# Designing a nanobody against a Cupriavidus recombinase

The target is a recombinase from Cupriavidus.

Target sequence: MPATHHPRATHNLAFYLSVIRLLIDGVRAGLTHAKLATLLNSSQLPSPSGSSWTSTSVKLALHKCKHPDERPSKIYQAICRLVFVGMLSREDGQVLTTRKGFGDIL

Starting nanobody, numbered sequentially along the chain: EVKLVESGGGLVQPGGSLRLSCAASGSIFRPNLMGWYRQTPGKQRDLVADITRNGNTFYGDSVKGRFTISRDNTKNTVYLQMNSLKPEDTAVYYCYGVQRNLVEYWGQGTQVTVSS

This is the structural model for those sequences.
Amino acid sequence: MPATHHPRATHNLAFYLSVIRLLIDGVRAGLTHAKLATLLNSSQLPSPSGSSWTSTSVKLALHKCKHPDERPSKIYQAICRLVFVGMLSREDGQVLTTRKGFGDIL
Amino acid sequence: EVKLVESGGGLVQPGGSLRLSCAASGSIFRPNLMGWYRQTPGKQRDLVADITRNGNTFYGDSVKGRFTISRDNTKNTVYLQMNSLKPEDTAVYYCYGVQRNLVEYWGQGTQVTVSS
Repeated sequence: MPATHHPRATHNLAFYLSVIRLLIDGVRAGLTHAKLATLLNSSQLPSPSGSSWTSTSVKLALHKCKHPDERPSKIYQAICRLVFVGMLSREDGQVLTTRKGFGDIL
Repeated sequence: EVKLVESGGGLVQPGGSLRLSCAASGSIFRPNLMGWYRQTPGKQRDLVADITRNGNTFYGDSVKGRFTISRDNTKNTVYLQMNSLKPEDTAVYYCYGVQRNLVEYWGQGTQVTVSS
């Protein structure tokens, strides 16, 4: 018999889309990492680990989206999935995944 | 140029098992996400399972607990172990990969038929 439900809840695509939308909107609006953390927390959207967002954890999450080569995060994985299934445009996803400047692309 | 090549499909009885493989050929960046979707005529694509380079997995609700995805990064290969197969699992299964900057690749598909 396959394994039953694990104790930890698995976040679904709708949760990730909500987090990702707020991150995209905040980046486009030029919000600081602290303001982004406040926005996510006030929207009752915890981090994938279940913790509240901090300025540091927003900074790390955004960094991991731009540097997926060695250790893709769950948020990066969700961006890929959402783009592939058509729930997020490639252009919107690239707000989080594309480094600025021509020399930043690997 | 990248090509994704699926293998392991076929005809199996209900309750049976199959193991799909998908290998990337060509010299490219290793995809950050690899996985499978399936399609039945007249229905929308169904995201079956995917896995990141570091082992984060996703399973569609209809296959959770019955299918297991795994990945061999040294061979750029992903595997789908399909157990307890049902007639509703009958579909063409497509491997897909997502590269850096969200560039997508997919294979030609392999038929899986679950029938008495």

Every structure and binding effect described here is inferred by computation, not observed in an experiment.

## Step 1: R53N

The binder's R53, in CDR2, lies against target D69 and P72 and hydrogen-bonds to the D69 backbone. True or false: R53N makes the nanobody a weaker binder.

True, predicted binding weakens, and the starting design remains the incumbent. No reliable pose emerges, but asparagine may be too short to reach D69.

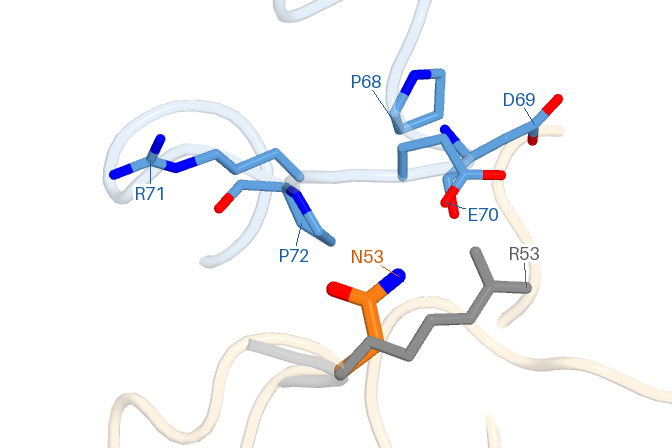
R53N overlaid on the earlier pose, with the old side chain gray, the new one orange and target residues, including D69 and P72, blue. The close-ups each come from a single predicted structure, whose polar contacts are dashed; the text counts only contacts that most of the models share.

## Step 2: N32I

In CDR1, the binder's N32 rests against target P68, P72 and Y76. Can N32I be regarded as beneficial?

No, it is predicted to be detrimental and is dropped. The variant cannot be placed with confidence; possibly a branched, nonpolar side chain is ill suited to the backbone oxygens and tyrosine hydroxyl nearby.

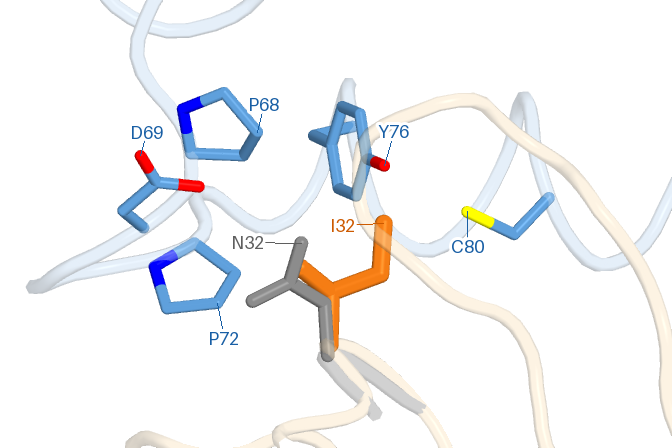
N32I overlaid on the earlier pose, near target P68, P72 and Y76.

## Step 3: T52Y

The binder's T52, in CDR2, touches target P72 and Q77. True or false: T52Y would boost affinity.

False; predicted affinity goes down, so threonine stays. The new contacts are uncertain, though a large, rigid ring is plausibly hard to fit here.

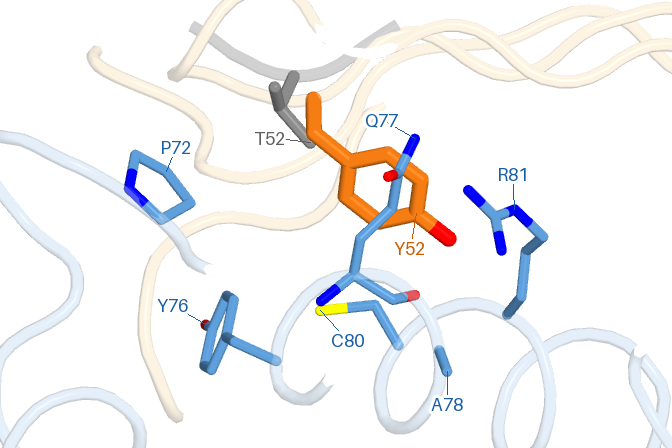
T52Y overlaid on the earlier pose, near target P72, Q77 and R81.

## Step 4: N32K and N54D

Binder N32 sits against target P68, P72 and Y76, while N54 in CDR2 touches target R71 and P72 and hydrogen-bonds to the P72 backbone. Does combining N32K with N54D hurt or help binding?

It hurts badly in the prediction, and the pair is discarded. With simultaneous mutations and no dependable pose, this step alone cannot assign the blame.

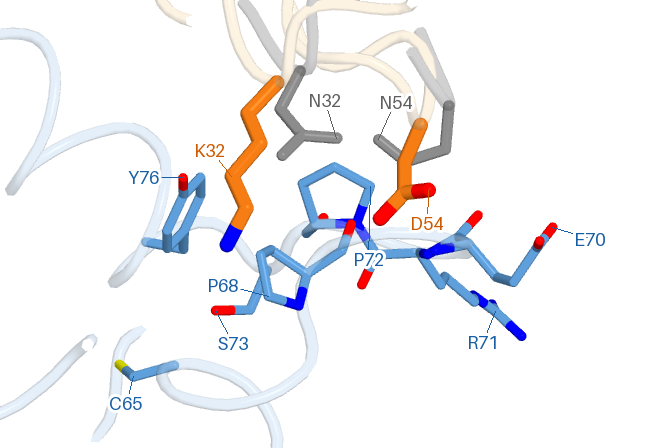
N32K and N54D overlaid on the earlier pose, near target P68, R71, P72 and Y76.

## Step 5: N32A

N32A trims the binder side chain that meets target P68, P72 and Y76 down to a methyl group. Does this variant outperform the incumbent at binding?

No, it is predicted to underperform by a wide margin and is set aside. No trustworthy pose is available, but the loss suggests that asparagine supplies useful bulk or polarity.

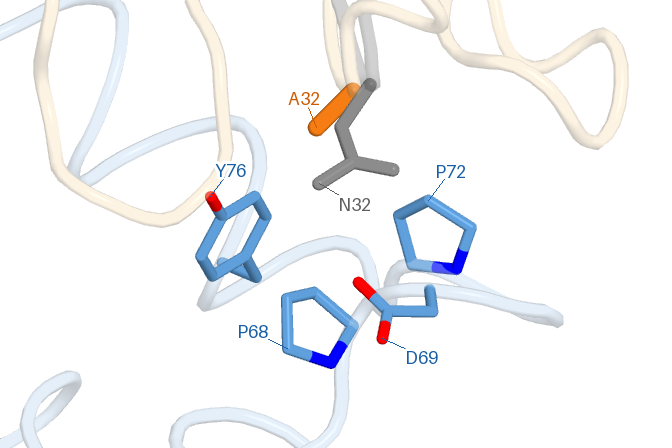
N32A overlaid on the earlier pose, beside target P68, P72 and Y76.

## Step 6: N32Y

N32Y puts an aromatic ring where the binder's asparagine contacts target P68, P72 and Y76. True or false: this makes a weaker binder.

True, computed binding is far weaker, and the starting design stands. The pose is again unresolved. Since alanine and tyrosine both fare poorly, the position probably needs a particular size and polarity.

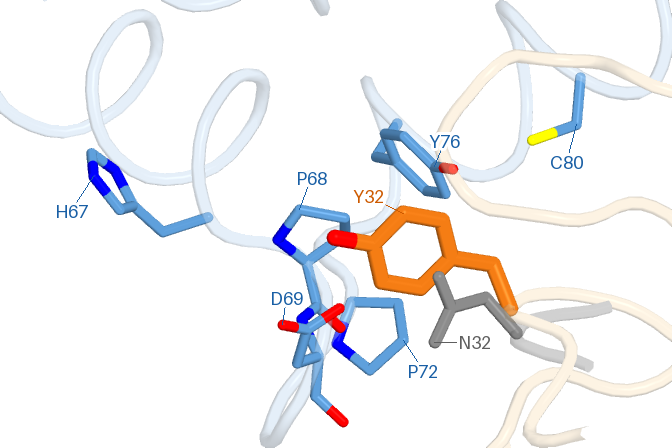
N32Y overlaid on the earlier pose, among target P68, D69, P72 and Y76.

## Step 7: N54D

Binder N54 leans on target R71 and P72, with a hydrogen bond to the latter's backbone. Can N54D alone be regarded as beneficial?

Yes, it improves predicted binding and becomes the incumbent. D54 gives up P72 but forms a salt bridge with R71. Elsewhere, binder N32 and N101 gain hydrogen bonds to the target's P68 backbone and T97, respectively, while L33, D50 and N56 lose interactions with target Q77. The charge pairing probably helps outweigh these losses, and N32K now looks responsible for step 4.

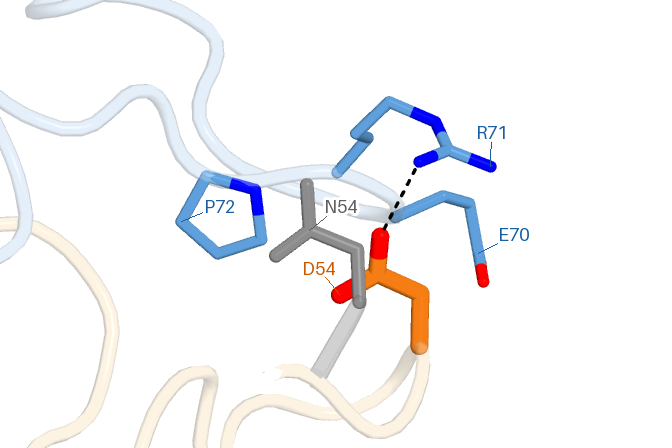
N54D with target E70, R71 and P72.

## Step 8: N56R

The binder's N56, in CDR2, now only grazes target Q77. True or false: N56R would raise affinity.

False; expected affinity falls sharply, and the mutation is dropped. There is no reliable pose to inspect, but a long, positive side chain may be unwelcome near target R71 and K74.

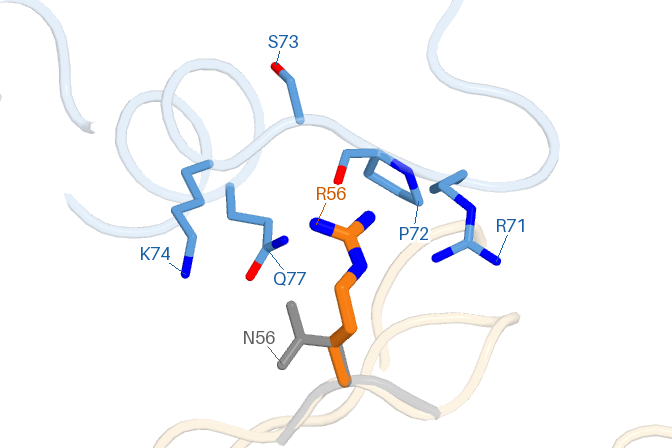
N56R overlaid on the earlier pose, near target R71, K74 and Q77.

## Step 9: N32D

Binder N32 touches target P68 and hydrogen-bonds to the backbones of P68 and D69. Say whether N32D hurts or helps binding.

It helps, according to the prediction, and is carried forward. D32 instead rests against target Y76 and hydrogen-bonds to it. Binder D61 also gains contact with target R8, and binder R100 with P68. Aspartate keeps asparagine's size and is a good acceptor for a tyrosine hydroxyl, which may set it apart from the earlier replacements.

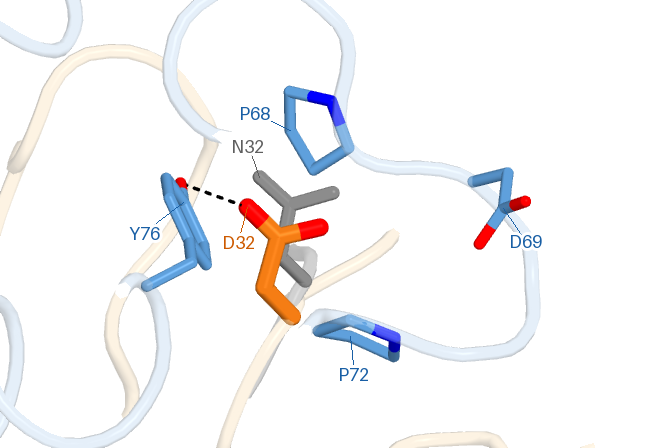
N32D with target P68, D69 and Y76.

## Step 10: L102F

In CDR3, the binder's L102 nestles among the target's helical residues I79, C80, G93, Q94 and T97. Does the L102F variant outperform the incumbent?

No, its modelled binding is weaker, so leucine stays. The ring adds contacts with target V83 and R90, including a backbone hydrogen bond to R90. However, binder N101 loses its hydrogen bonds to target T97 and T98, and binder T52 leaves P72. The extra bulk may cost more nearby than it gains.

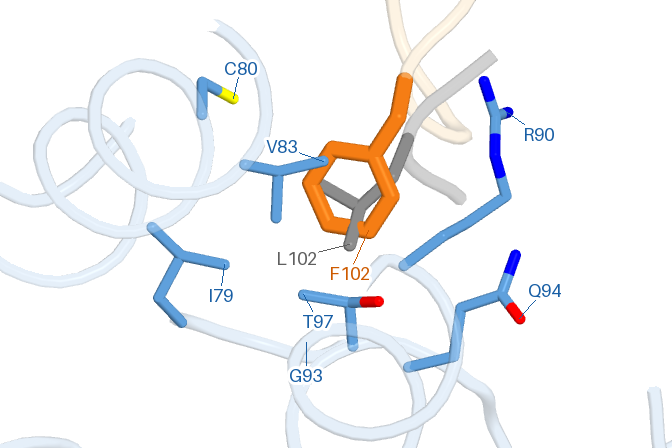
L102F among target I79, C80, V83, R90 and T97.

## Step 11: L33F

The binder's L33, in CDR1, makes only glancing contact with target Q77, C80 and R81. True or false: L33F weakens binding.

True, predicted binding is much weaker, and the incumbent holds. F33 presses against C80 and R81, binder R100 meets target R99, and binder D61 loses target R8. These changes do not readily explain so large a drop.

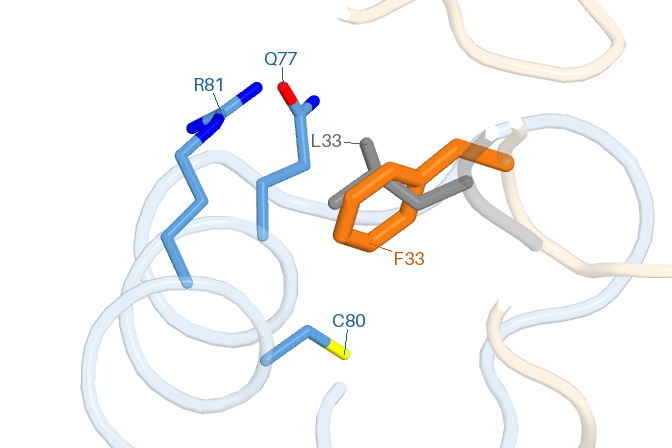
L33F facing target Q77, C80 and R81.

## Step 12: R53V

Binder R53 donates a hydrogen bond to the backbone of target D69. Can R53V be considered beneficial?

No, it is predicted to be inconsequential, and arginine is retained. Valine loses the bond but settles against target E70 and P72. That packing may compensate in a way the polar asparagine of step 1 cannot, although the surrounding design also differs.

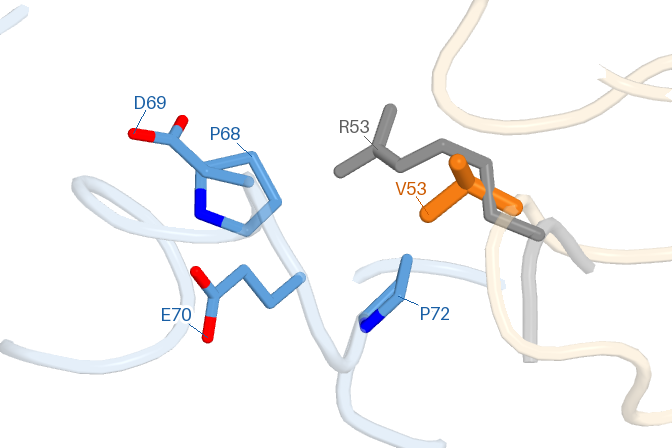
R53V beside target D69, E70 and P72.

## Step 13: N56S and V98I

Binder N56 brushes target K74 and Q77, while V98 in CDR3 contacts target C80. True or false: N56S together with V98I would boost affinity.

True, computed affinity goes up, and both mutations join the incumbent. S56 hydrogen-bonds to target R81 through its backbone and side chain, while the longer I98 keeps C80 and reaches target V83. Either the polar or the hydrophobic gain could be responsible, or both.

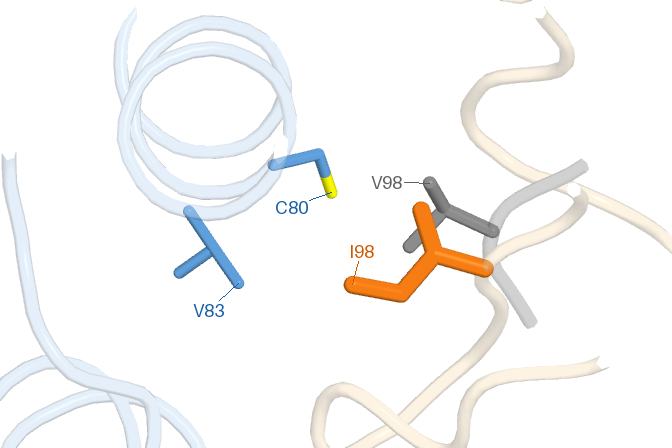
V98I with target C80 and V83.

## Step 14: L102F

In the updated incumbent, binder L102 touches target I79, C80, G93, Q94 and T97, and its backbone hydrogen-bonds to target R90. Does L102F hurt or help here?

Neither: predicted binding is about level, and leucine remains. The pose shifts as the ring adds packing with V83 and R90 of the target. Binder N101 takes over the backbone bond to R90 but loses its bonds to Q94 and T97, while binder R100 moves away from the like charge of target R99. Gains and losses appear to cancel.

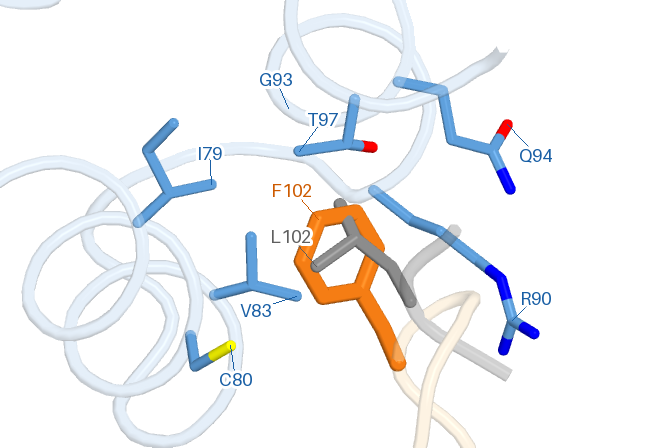
L102F with target V83, R90, Q94 and T97.

## Step 15: R30F

The binder's R30, in CDR1, scarcely reaches target D69. Does the R30F variant bind better than the incumbent?

No, it is predicted to underperform and is not kept. F30 finds no lasting contact with the target. The contacts explain little, though a loose attraction between arginine and the acidic D69 may be lost.

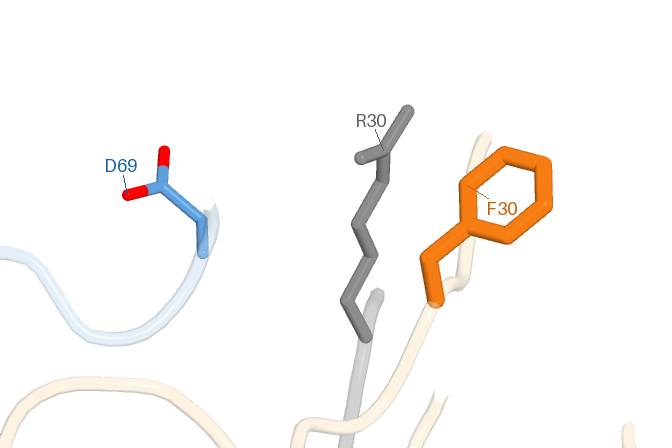
R30F near target D69.

## Step 16: T52L

Binder T52 now lies against target Q77 and hydrogen-bonds to it. True or false: T52L makes the nanobody a weaker binder.

False, it is predicted to bind more strongly and becomes the incumbent. L52 gives up the hydrogen bond but spans target Q77 and R81, and binder R53 gains a bond to the backbone of target E70. Leucine probably fits along the carbon stretches of Q77 and R81 without the bulk of a ring.

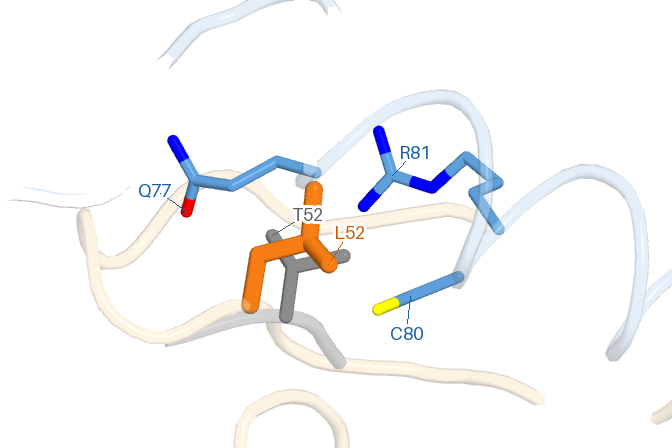
T52L with target Q77, C80 and R81.

## Step 17: L102F

With L52 in place, binder L102 contacts target I79, G93, Q94 and T97 and keeps its backbone bond to target R90. Can L102F be regarded as beneficial in this setting?

No, it is computed to be highly detrimental and is rejected. F102 gains packing with target C80, V83 and R90 but loses G93 and the backbone bond. Binder S56 gains a bond to target R81, yet binder I98 loses V83, and binder R53 loses its bonds to the target's P68 and E70 backbones. The ring seems to disturb other contacts at a cost that depends on the rest of the design.

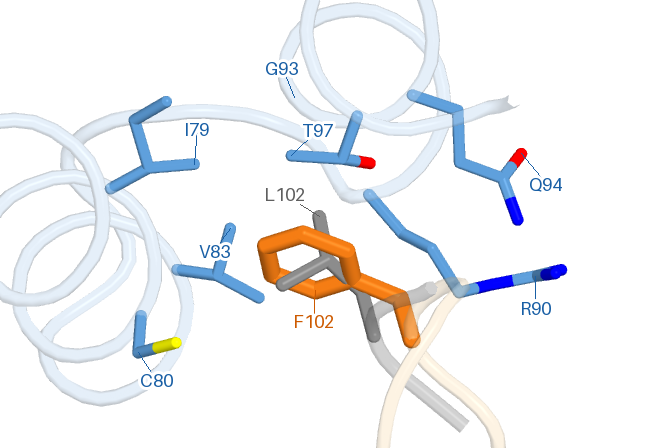
L102F among target C80, V83, R90 and G93.

## Step 18: L52F

The binder's L52 lies along target Q77 and R81. True or false: L52F would increase affinity.

False; predicted affinity drops steeply, so leucine is kept. The nanobody shifts, with F52 meeting target P72, Y76, Q77 and C80. Binder R45 and D54 pick up target F84 and P72, respectively, but binder L33 loses C80, R81 and F84. Together with T52Y, this suggests that an aromatic ring is too bulky for the existing fit.

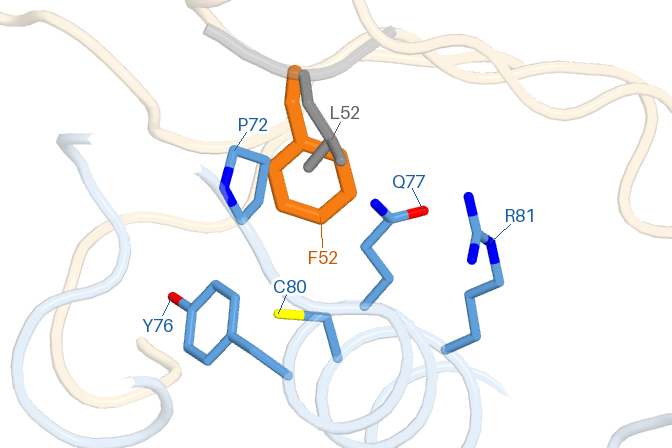
L52F with the earlier binder overlaid on the new pose, near target P72, Y76, Q77 and C80.

## Step 19: Y96I

At the base of CDR3, the binder's Y96 rests on target F84. Say whether Y96I hurts or helps binding.

It helps in the prediction and is adopted. I96 still touches F84, and binder I98 now does too, although I98 loses target V83 and binder R53 loses its bonds to the target's P68 and E70 backbones. The smaller side chain may let both isoleucines settle around the target's ring.

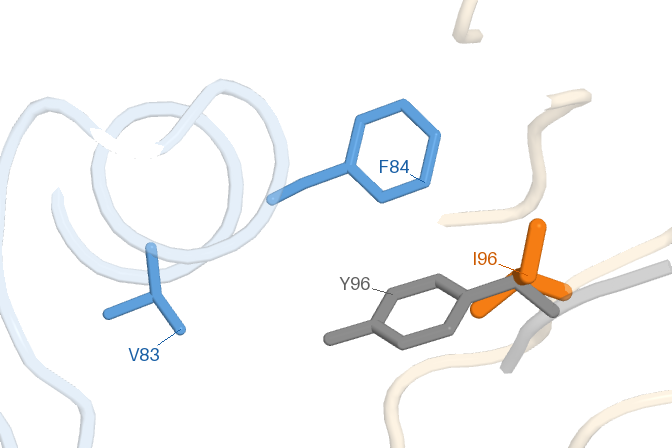
Y96I with target V83 and F84.

## The resulting design

The best design overall carries N32D, T52L, N54D, N56S, Y96I and V98I. It is predicted to bind far better than the starting nanobody, and its interface is modelled with confidence.

Final sequence: EVKLVESGGGLVQPGGSLRLSCAASGSIFRPDLMGWYRQTPGKQRDLVADILRDGSTFYGDSVKGRFTISRDNTKNTVYLQMNSLKPEDTAVYYCIGIQRNLVEYWGQGTQVTVSS

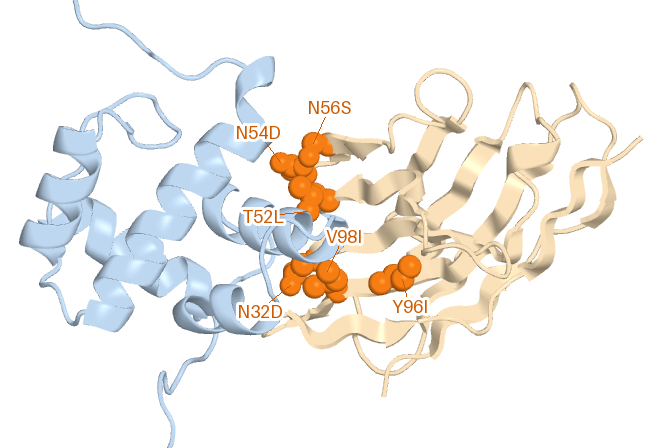
The whole final complex, with the target pale blue, the binder pale orange and side chains that differ from the start as orange spheres.

## What does this target want from a binder?

The predictions favor hydrophobic cover for the target's helices. Binder L33, Y37, L47, I96 and I98 gather around target F84, while binder L102 sits among I79, C80, G93, Q94 and T97. Leucine is the preferred choice among those tried at 33, 52 and 102, and isoleucine beats tyrosine at 96.

Around this core, they favor mostly short polar or acidic side chains. Binder D32 bonds to target Y76, D50 and S56 to target R81, and N101 to target Q94, T97 and T98, while E104 pairs with target R90. Aspartate is also favored at 54, where it first meets target R71 but ends up bonded to Q77. The benefit of S56 and I98 is established only as a pair.

The predictions argue against aromatic rings at binder positions 30, 33 and 52, against phenylalanine at 102, which is neutral at best, and against arginine at 56 or asparagine at 53. Position 32 appears to need a polar side chain of asparagine's size. A bulkier residue that touches more of this target often costs contacts elsewhere, so each mutation is best judged across the whole interface.